The target is a DUF7683 domain-containing protein from Streptomyces, or possibly one domain of it: MSCLITSYRIDSDFPDGETDVSDLDVRVLADLIGVPTDRLVDVYRLEERHTAVLGPLTGIEFDLGTREYFLEAVAD

The starting binder is a 124-residue nanobody: QVQLQESGGGLVQAGGSLRLSCAASEHSSKIFVLGWFRQAPGKEREFVAAISTASGSTYYADSVKGRFTISRDNAKRTQYLQMSSLKPEDTAVYYCAAGRGFDGSEEEEYYDYWGQGTQVTVSS

Backbone model:
Amino acid sequence: MSCLITSYRIDSDFPDGETDVSDLDVRVLADLIGVPTDRLVDVYRLEERHTAVLGPLTGIEFDLGTREYFLEAVAD
Amino acid sequence: QVQLQESGGGLVQAGGSLRLSCAASEHSSKIFVLGWFRQAPGKEREFVAAISTASGSTYYADSVKGRFTISRDNAKRTQYLQMSSLKPEDTAVYYCAAGRGFDGSEEEEYYDYWGQGTQVTVSS
């Protein structure tokens, strides 16, 4: 399974950044999103409750005032 | 509202090459996948290729693997389809599309925005 956290400026429809988070435990990601691990295969918008957890785990500096972030999960 | 505009279609001899381009107008909705579909006369529209906007991961229909290459330039809001070793059976109207992406990127239902199509004709 491949997982990315992607970033988009609020006023842009194309992304300006990505971070590979495939080394995180998929169970942690699925639990955070609120789906079973075998259903974590989509694009999920990240809210403050998600970024508060993911920031320390990934080292990403989230800035929800200027960007939107998404977890993009792709089955291998 | 996103508008997609294809260009680069035309008439080419078998074995030849064409490069299709698709430019997107600015829009507030996020685009996660870019794709190409094609429809030959009397046939259903079929998947050709897709690329993730963020990762750049690519997916191809078996019929075009090794001959077609999809790419994107996020800063220019443009995707490209490089077609090589063209065959008469590649003759079709080619549509660019944009939408949500994941393993189902081959399915039209995951694409929210579509171009008008550009004709590619491959003569023998």

The site combines target strands, carrying Thr6, Tyr8, Val43, Glu68, Phe70 and Glu72, with target loops around Ile10 to Pro15 and Asp42. Below, residues belong to the binder unless assigned to the target, and numbering runs sequentially along each chain rather than by an antibody scheme. All structures and outcomes are computed, with nothing measured in a lab.

## Mutant 1

In the starting design, the first running best, CDR1's Lys30 lies against target Tyr8 and Phe70, forms a salt bridge with target Glu68 and hydrogen-bonds to the backbone of target Arg9, Ile10 and Ser12. In CDR3, Phe102 has no steady partner and Asp103 grazes target Val74. Is the nanobody a worse binder after K30L/F102I/D103Y?

Yes, it is predicted to bind worse, with no reliable pose. Losing lysine's polar bonds is a likely cause, though the swaps cannot be separated.

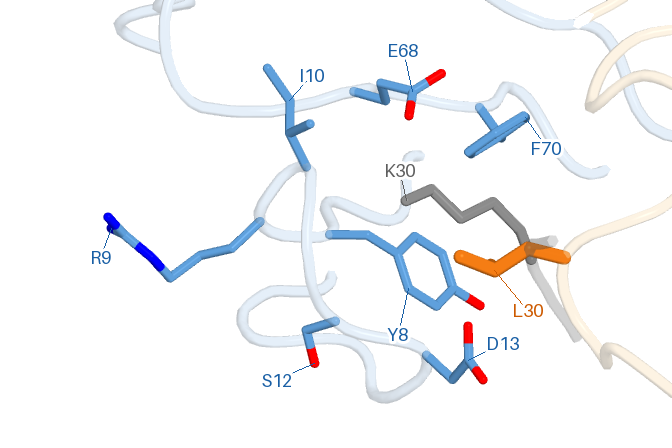
K30L, with the old side chain gray, the new one orange and target residues, including Tyr8, Glu68 and Phe70, blue. Throughout, dashed lines are the polar contacts of just the one model drawn; the description keeps to bonds found in a majority of the models.

## Mutant 2

Ser29 brushes target Asp13, while Ile31 rests on target Asp13 and Phe14 and bonds through its backbone to target Tyr8 and Asp13. CDR2's Ala54 touches target Thr6 and Pro15. Does S29N/I31L/A54Y give the target a stronger partner?

No, the prediction is an equivalent one, docked differently. Asn29 hydrogen-bonds to target Asp13, Leu31 loses steady contact, and Tyr54 meets target Asp42, Val43 and Val74. Gains may offset losses, and the swaps are dropped.

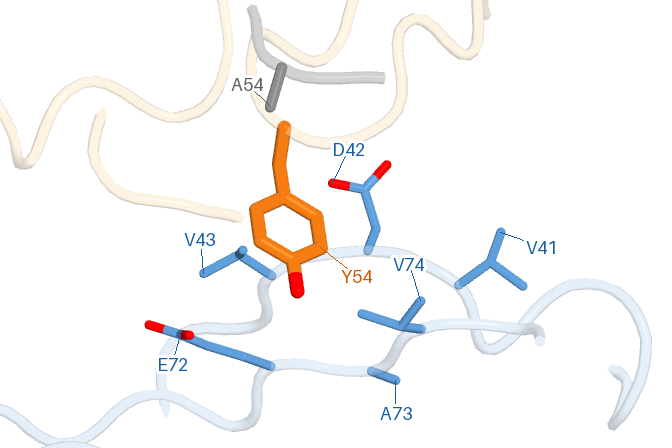
A54Y near target Asp42, Val43 and Val74, with the old binder overlaid on the new pose.

## Mutant 3

CDR1's Phe32 nestles against target Tyr8, Val43 and Phe70. Ser55's backbone bonds to target Glu18, and Gly101 skims target Val43. Would F32Y/S55D/G101M be a step backward?

Yes, predicted binding worsens sharply, and the pose becomes uncertain. A hydroxyl in a hydrophobic patch, an acid near a glutamate or bulk replacing glycine could each contribute.

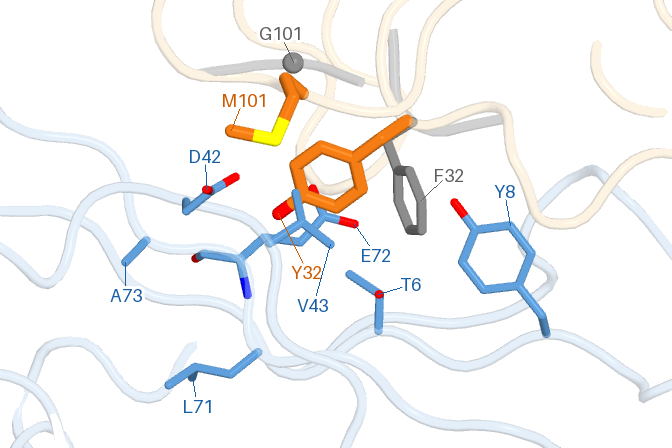
F32Y/G101M on the earlier pose, near target Tyr8, Asp42 and Val43.

## Mutant 4

Glu26 in CDR1 only grazes target Asp11 and Asp13. Would E26D be worth keeping?

Not especially; predicted binding barely changes. Asp26 still brushes target Asp13, and Phe102 gains contact with target Glu72. Shortening a peripheral acid seems to matter little.

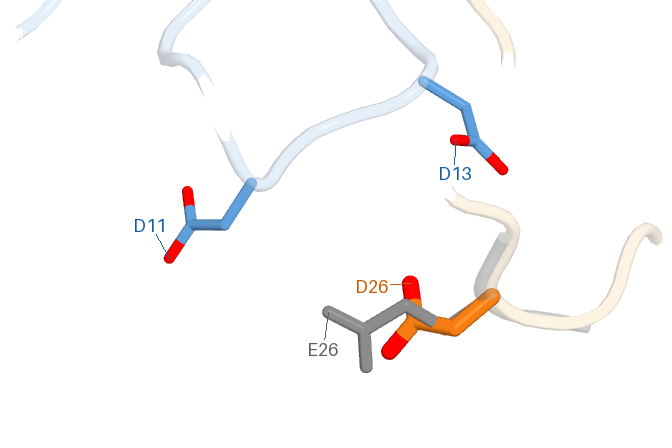
E26D beside target Asp11 and Asp13.

## Mutant 5

Arg100 in CDR3 lightly touches target Val43. Does R100Y make a worse binder than the running best?

Yes, it is modelled to bind worse, without a dependable pose. The faint original contact does not explain the loss.

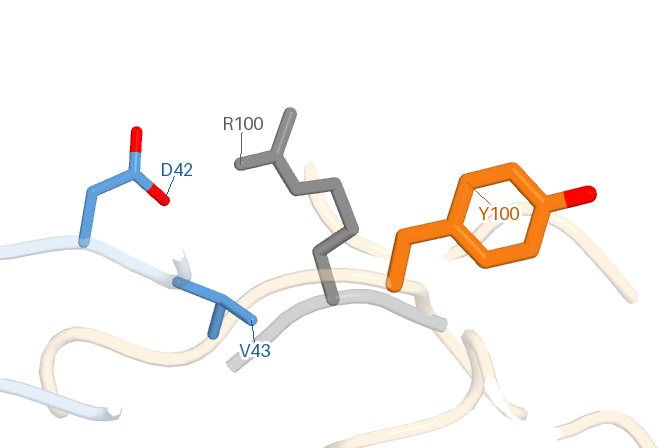
R100Y on the earlier pose, near target Asp42 and Val43.

## Mutant 6

Lys30 links target Glu68 with the backbone of target Arg9, Ile10 and Ser12. Does K30S offer the target a stronger partner?

No, a far weaker one is predicted, with no convincing placement. Serine presumably lacks the reach and charge for this network, and leucine could not supply its bonds either.

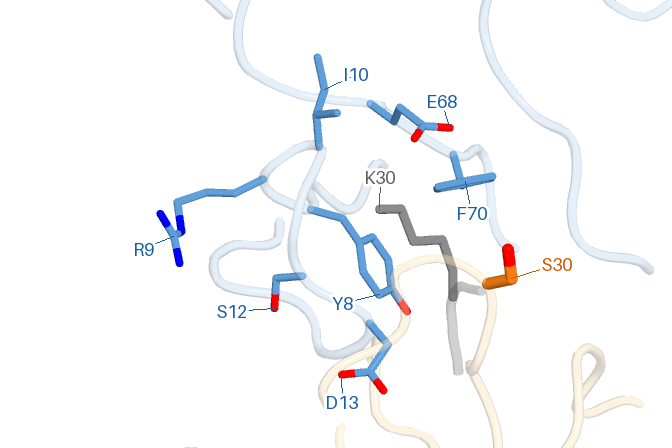
K30S on the earlier pose, near target Arg9, Ile10, Ser12 and Glu68.

## Mutant 7

Phe32's ring sits among target Tyr8, Val43 and Phe70. Would F32L set the binder back?

Yes, computed binding falls steeply, and no trustworthy pose emerges. Leucine is hydrophobic too, so the patch probably needs the ring's size and flat shape.

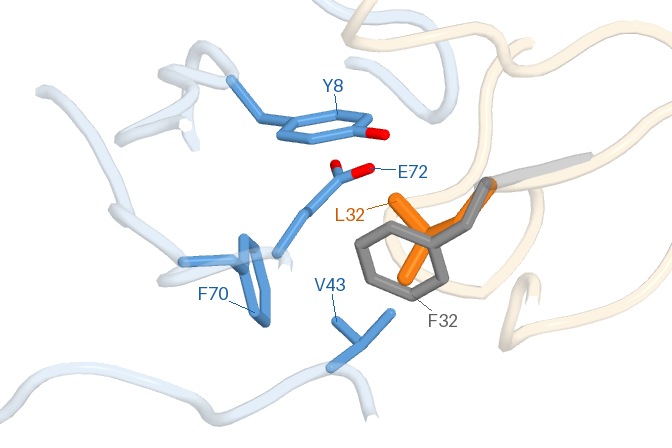
F32L on the earlier pose, near target Tyr8, Val43 and Phe70.

## Mutant 8

Ser29 and Ser52 skim target Asp13 and Glu72 respectively, and Ser55's backbone bonds to target Glu18. Is S29K/S52L/S55T worth adopting?

No, predicted binding declines, leaving the pose unresolved. Leucine beside an acid or branching at position 55 might be responsible, but neither is tested alone.

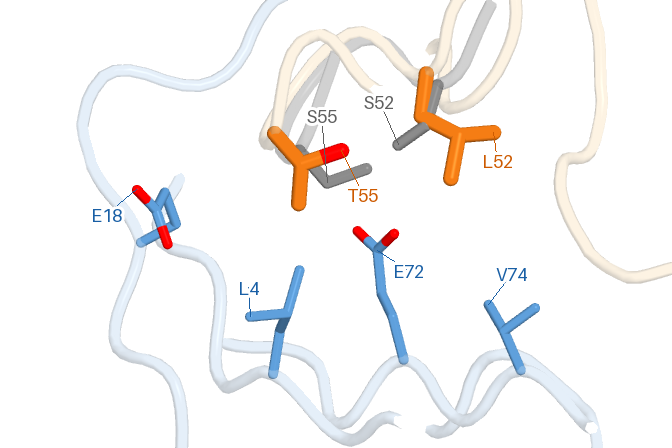
S52L/S55T near target Leu4, Glu18 and Glu72.

## Mutant 9

Tyr59 in CDR2 makes no lasting target contact. Is the binder worse after Y59H?

No, it is predicted to bind about the same. His59 also finds no steady partner, which probably explains the indifference, and tyrosine stays.

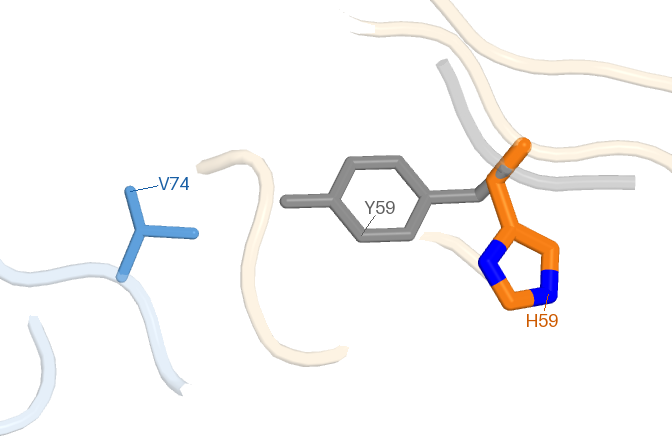
Y59H with target Val74.

## Mutant 10

Ser52 in CDR2 just reaches target Glu72. Does S52R give the target a stronger partner?

Yes, a stronger one is predicted, and it becomes the running best. Arg52 forms a salt bridge with target Glu72, while Asp103 settles against target Val74. Arginine's length and positive charge likely let it engage an acid that serine hardly uses.

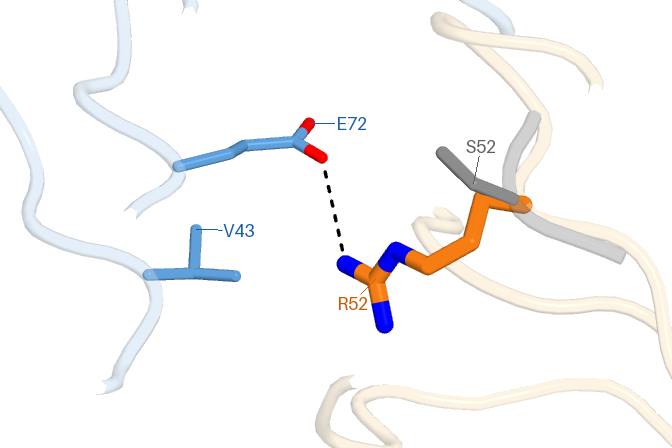
S52R near target Val43 and Glu72.

## Mutant 11

Ala54 rests against target Thr6 and Pro15. Would A54S be a step backward?

Yes, modelled binding worsens. Ser54 keeps target Thr6 and hydrogen-bonds to target Glu72 but loses target Pro15, while Phe102 replaces Asp103 against target Val74. Here the new bond may not repay the lost packing.

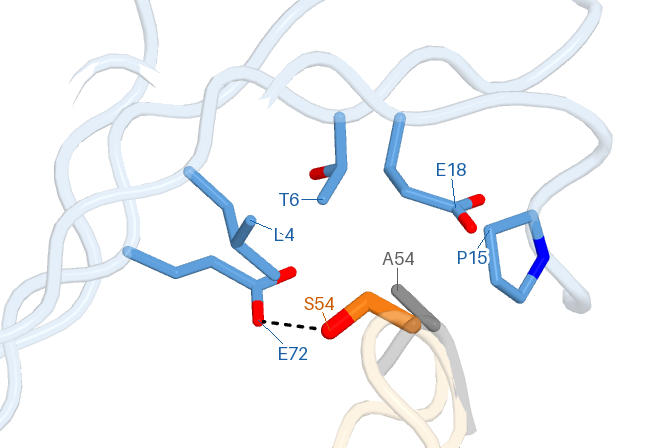
A54S near target Thr6, Pro15 and Glu72.

## Mutant 12

Phe32 still contacts target Tyr8, Val43 and Phe70. Would F32V be worth keeping?

No, predicted binding declines greatly, with no settled pose. Valine, smaller even than leucine, probably leaves the aromatic patch underfilled.

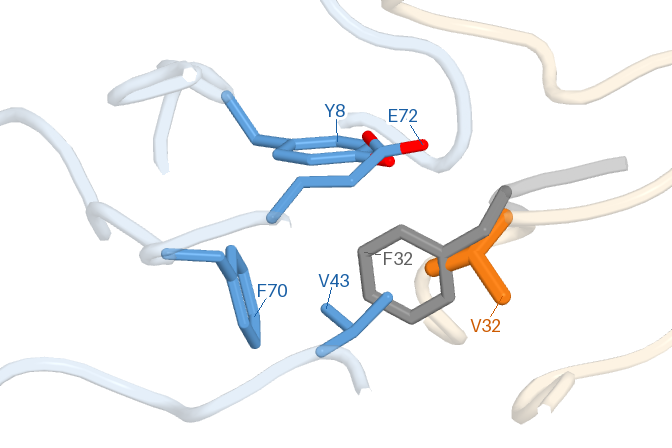
F32V near target Tyr8, Val43 and Phe70.

## Mutant 13

Ser55 in CDR2 meets target Glu18 through a backbone hydrogen bond. Does S55R make a worse binder?

Yes, a much worse one is predicted, and its placement is unreliable. Despite the nearby acid, this spot may lack room for arginine. The mutants carrying aspartate or threonine here also lose, though with other swaps present.

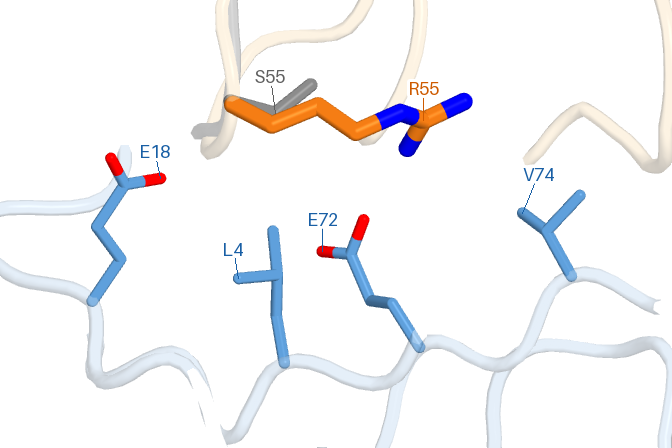
S55R on the earlier pose, near target Leu4, Glu18 and Glu72.

## Mutant 14

In the running best, Ala54 touches target Thr6 and Pro15, Phe102 target Asp42, and Asp103 target Val74. Does A54S/F102L/D103L yield a stronger partner?

Yes, it is predicted to be stronger, and all three swaps carry forward. Ser54 again touches target Thr6 and bonds to target Glu72. Leu102 fits against target Asp42, Val43 and Glu72, its backbone bonding to that aspartate, which Leu103 also contacts. His27 stops packing against target Asp13.

Since A54S alone hurts, the leucines probably drive the gain, perhaps by fitting better and removing a negative charge near an acidic surface. Neither can be credited individually.

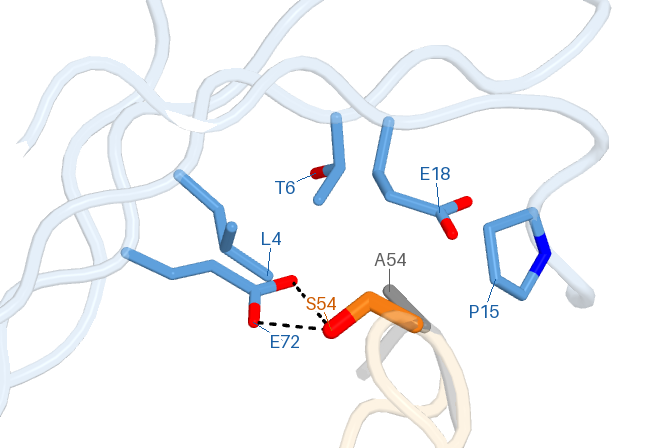
A54S with target Thr6, Pro15, Glu18 and Glu72.

## Mutant 15

Phe32 now touches target Glu72 as well as target Tyr8, Val43 and Phe70. Would F32K be a step backward?

Yes, computed binding worsens severely, and no credible pose remains. Any attraction to the glutamate apparently cannot replace the ring's packing.

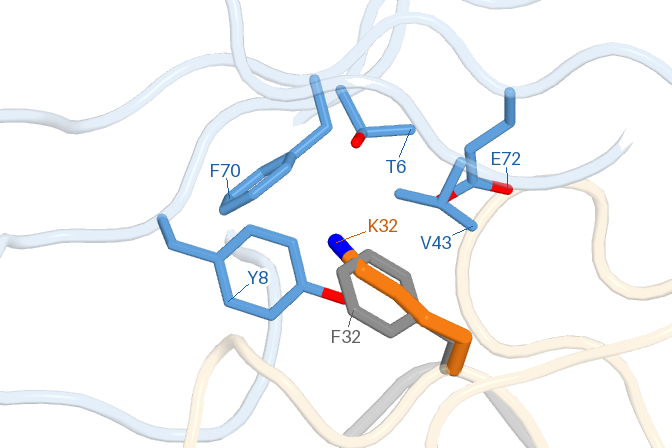
F32K on the earlier pose, near target Tyr8, Phe70 and Glu72.

## Mutant 16

Ser28 in CDR1 grazes target Ser12. Is S28F worth adopting?

Not especially; expected binding hardly moves. Phe28 only brushes target Asp13, and Ile31 loses contact with target Phe14. The added ring seems to find nowhere to bury itself.

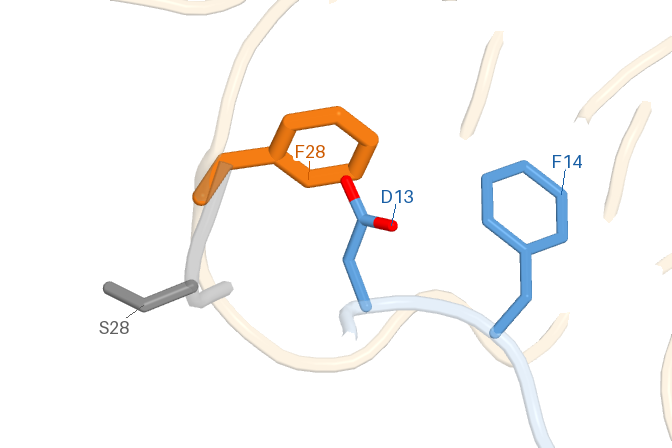
S28F near target Asp13 and Phe14.

## Mutant 17

His27 and Ile31 both bond backbone to backbone with target Asp13. Ile31 also bonds to target Tyr8 and leans on target Asp13 and Phe14, while Gly101 skims target Asp42 and Val43. Is the binder worse after H27Y/I31N/G101P?

Yes, it is predicted to bind far worse, with no clear pose. Proline might distort CDR3, or the other swaps might unsettle CDR1's backbone bonds.

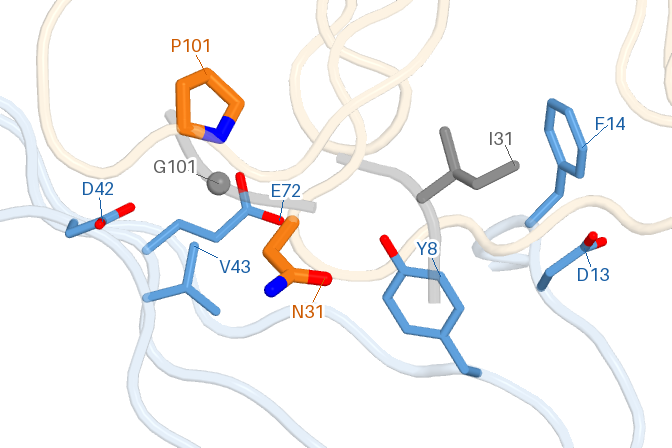
I31N/G101P on the earlier pose, near target Asp13, Phe14 and Asp42.

## Mutant 18

Ser105 in CDR3 has no consistent target contact. Does S105I give the target a stronger partner?

Yes, a stronger one is predicted, and it becomes the running best. Ile105 has no steady contact either, and Ile31 comes away from target Phe14, so the contacts leave the gain unexplained.

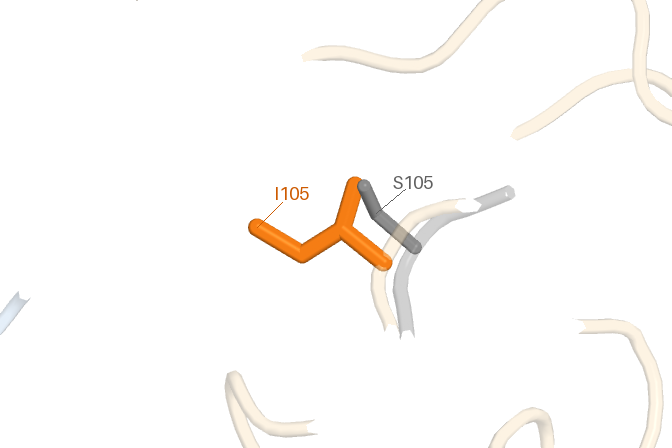
S105I, with no target residue close enough to draw.

## Mutant 19

Leu103 lies against target Asp42. Would L103I set the binder back?

No, the prediction is more like standing still, so leucine stays. Ile103 touches target Val41 and Asp42, suggesting that either shape fits.

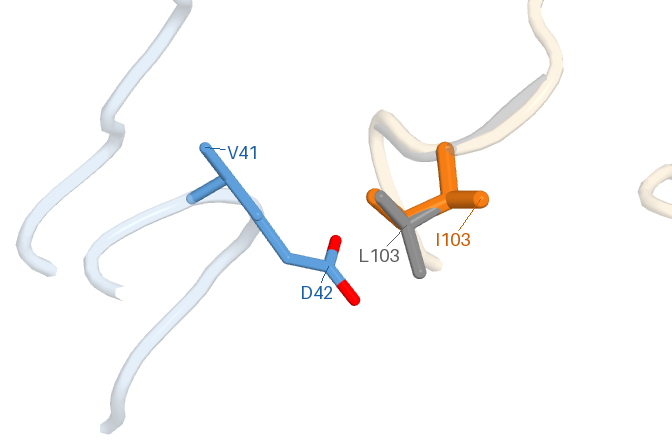
L103I beside target Val41 and Asp42.

## What the target wants

The overall best is mutant 18, carrying S52R/A54S/F102L/D103L/S105I and predicted, with a confident interface, to bind far better than the start: QVQLQESGGGLVQAGGSLRLSCAASEHSSKIFVLGWFRQAPGKEREFVAAIRTSSGSTYYADSVKGRFTISRDNAKRTQYLQMSSLKPEDTAVYYCAAGRGLLGIEEEEYYDYWGQGTQVTVSS

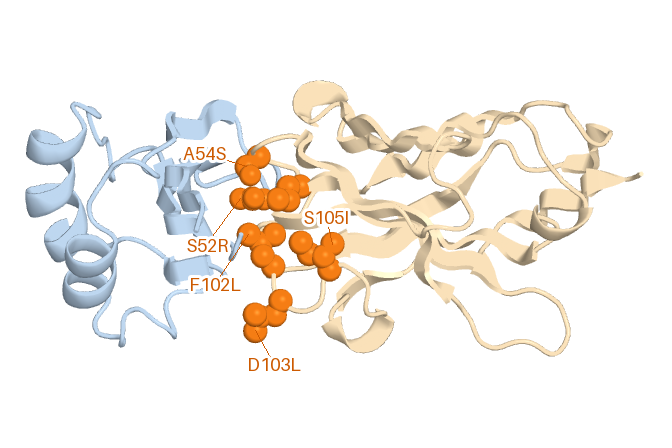
The final complex, with the target pale blue, the binder pale orange and side chains changed from the start as orange spheres.

The predictions favor two CDR1 anchors: a long, positive Lys30 for target Glu68 and the nearby backbone, and an aromatic Phe32 for target Tyr8, Val43 and Phe70. Ile31 adds backbone bonds. Ala24, Leu34, Thr53, Asn74 and Arg77 surround target Phe14, though no mutant tests them.

They also favor arginine at 52 opposite target Glu72, a small serine at 55, and aliphatic side chains at 102 and 103 near target Asp42, with Ser54 supported only alongside that pair. Arg100 and Ile105 are preferred for reasons the contacts do not reveal. The swaps to avoid most are those that strip Lys30 of its reach and charge, remove the ring at 32 or put bulky arginine at 55.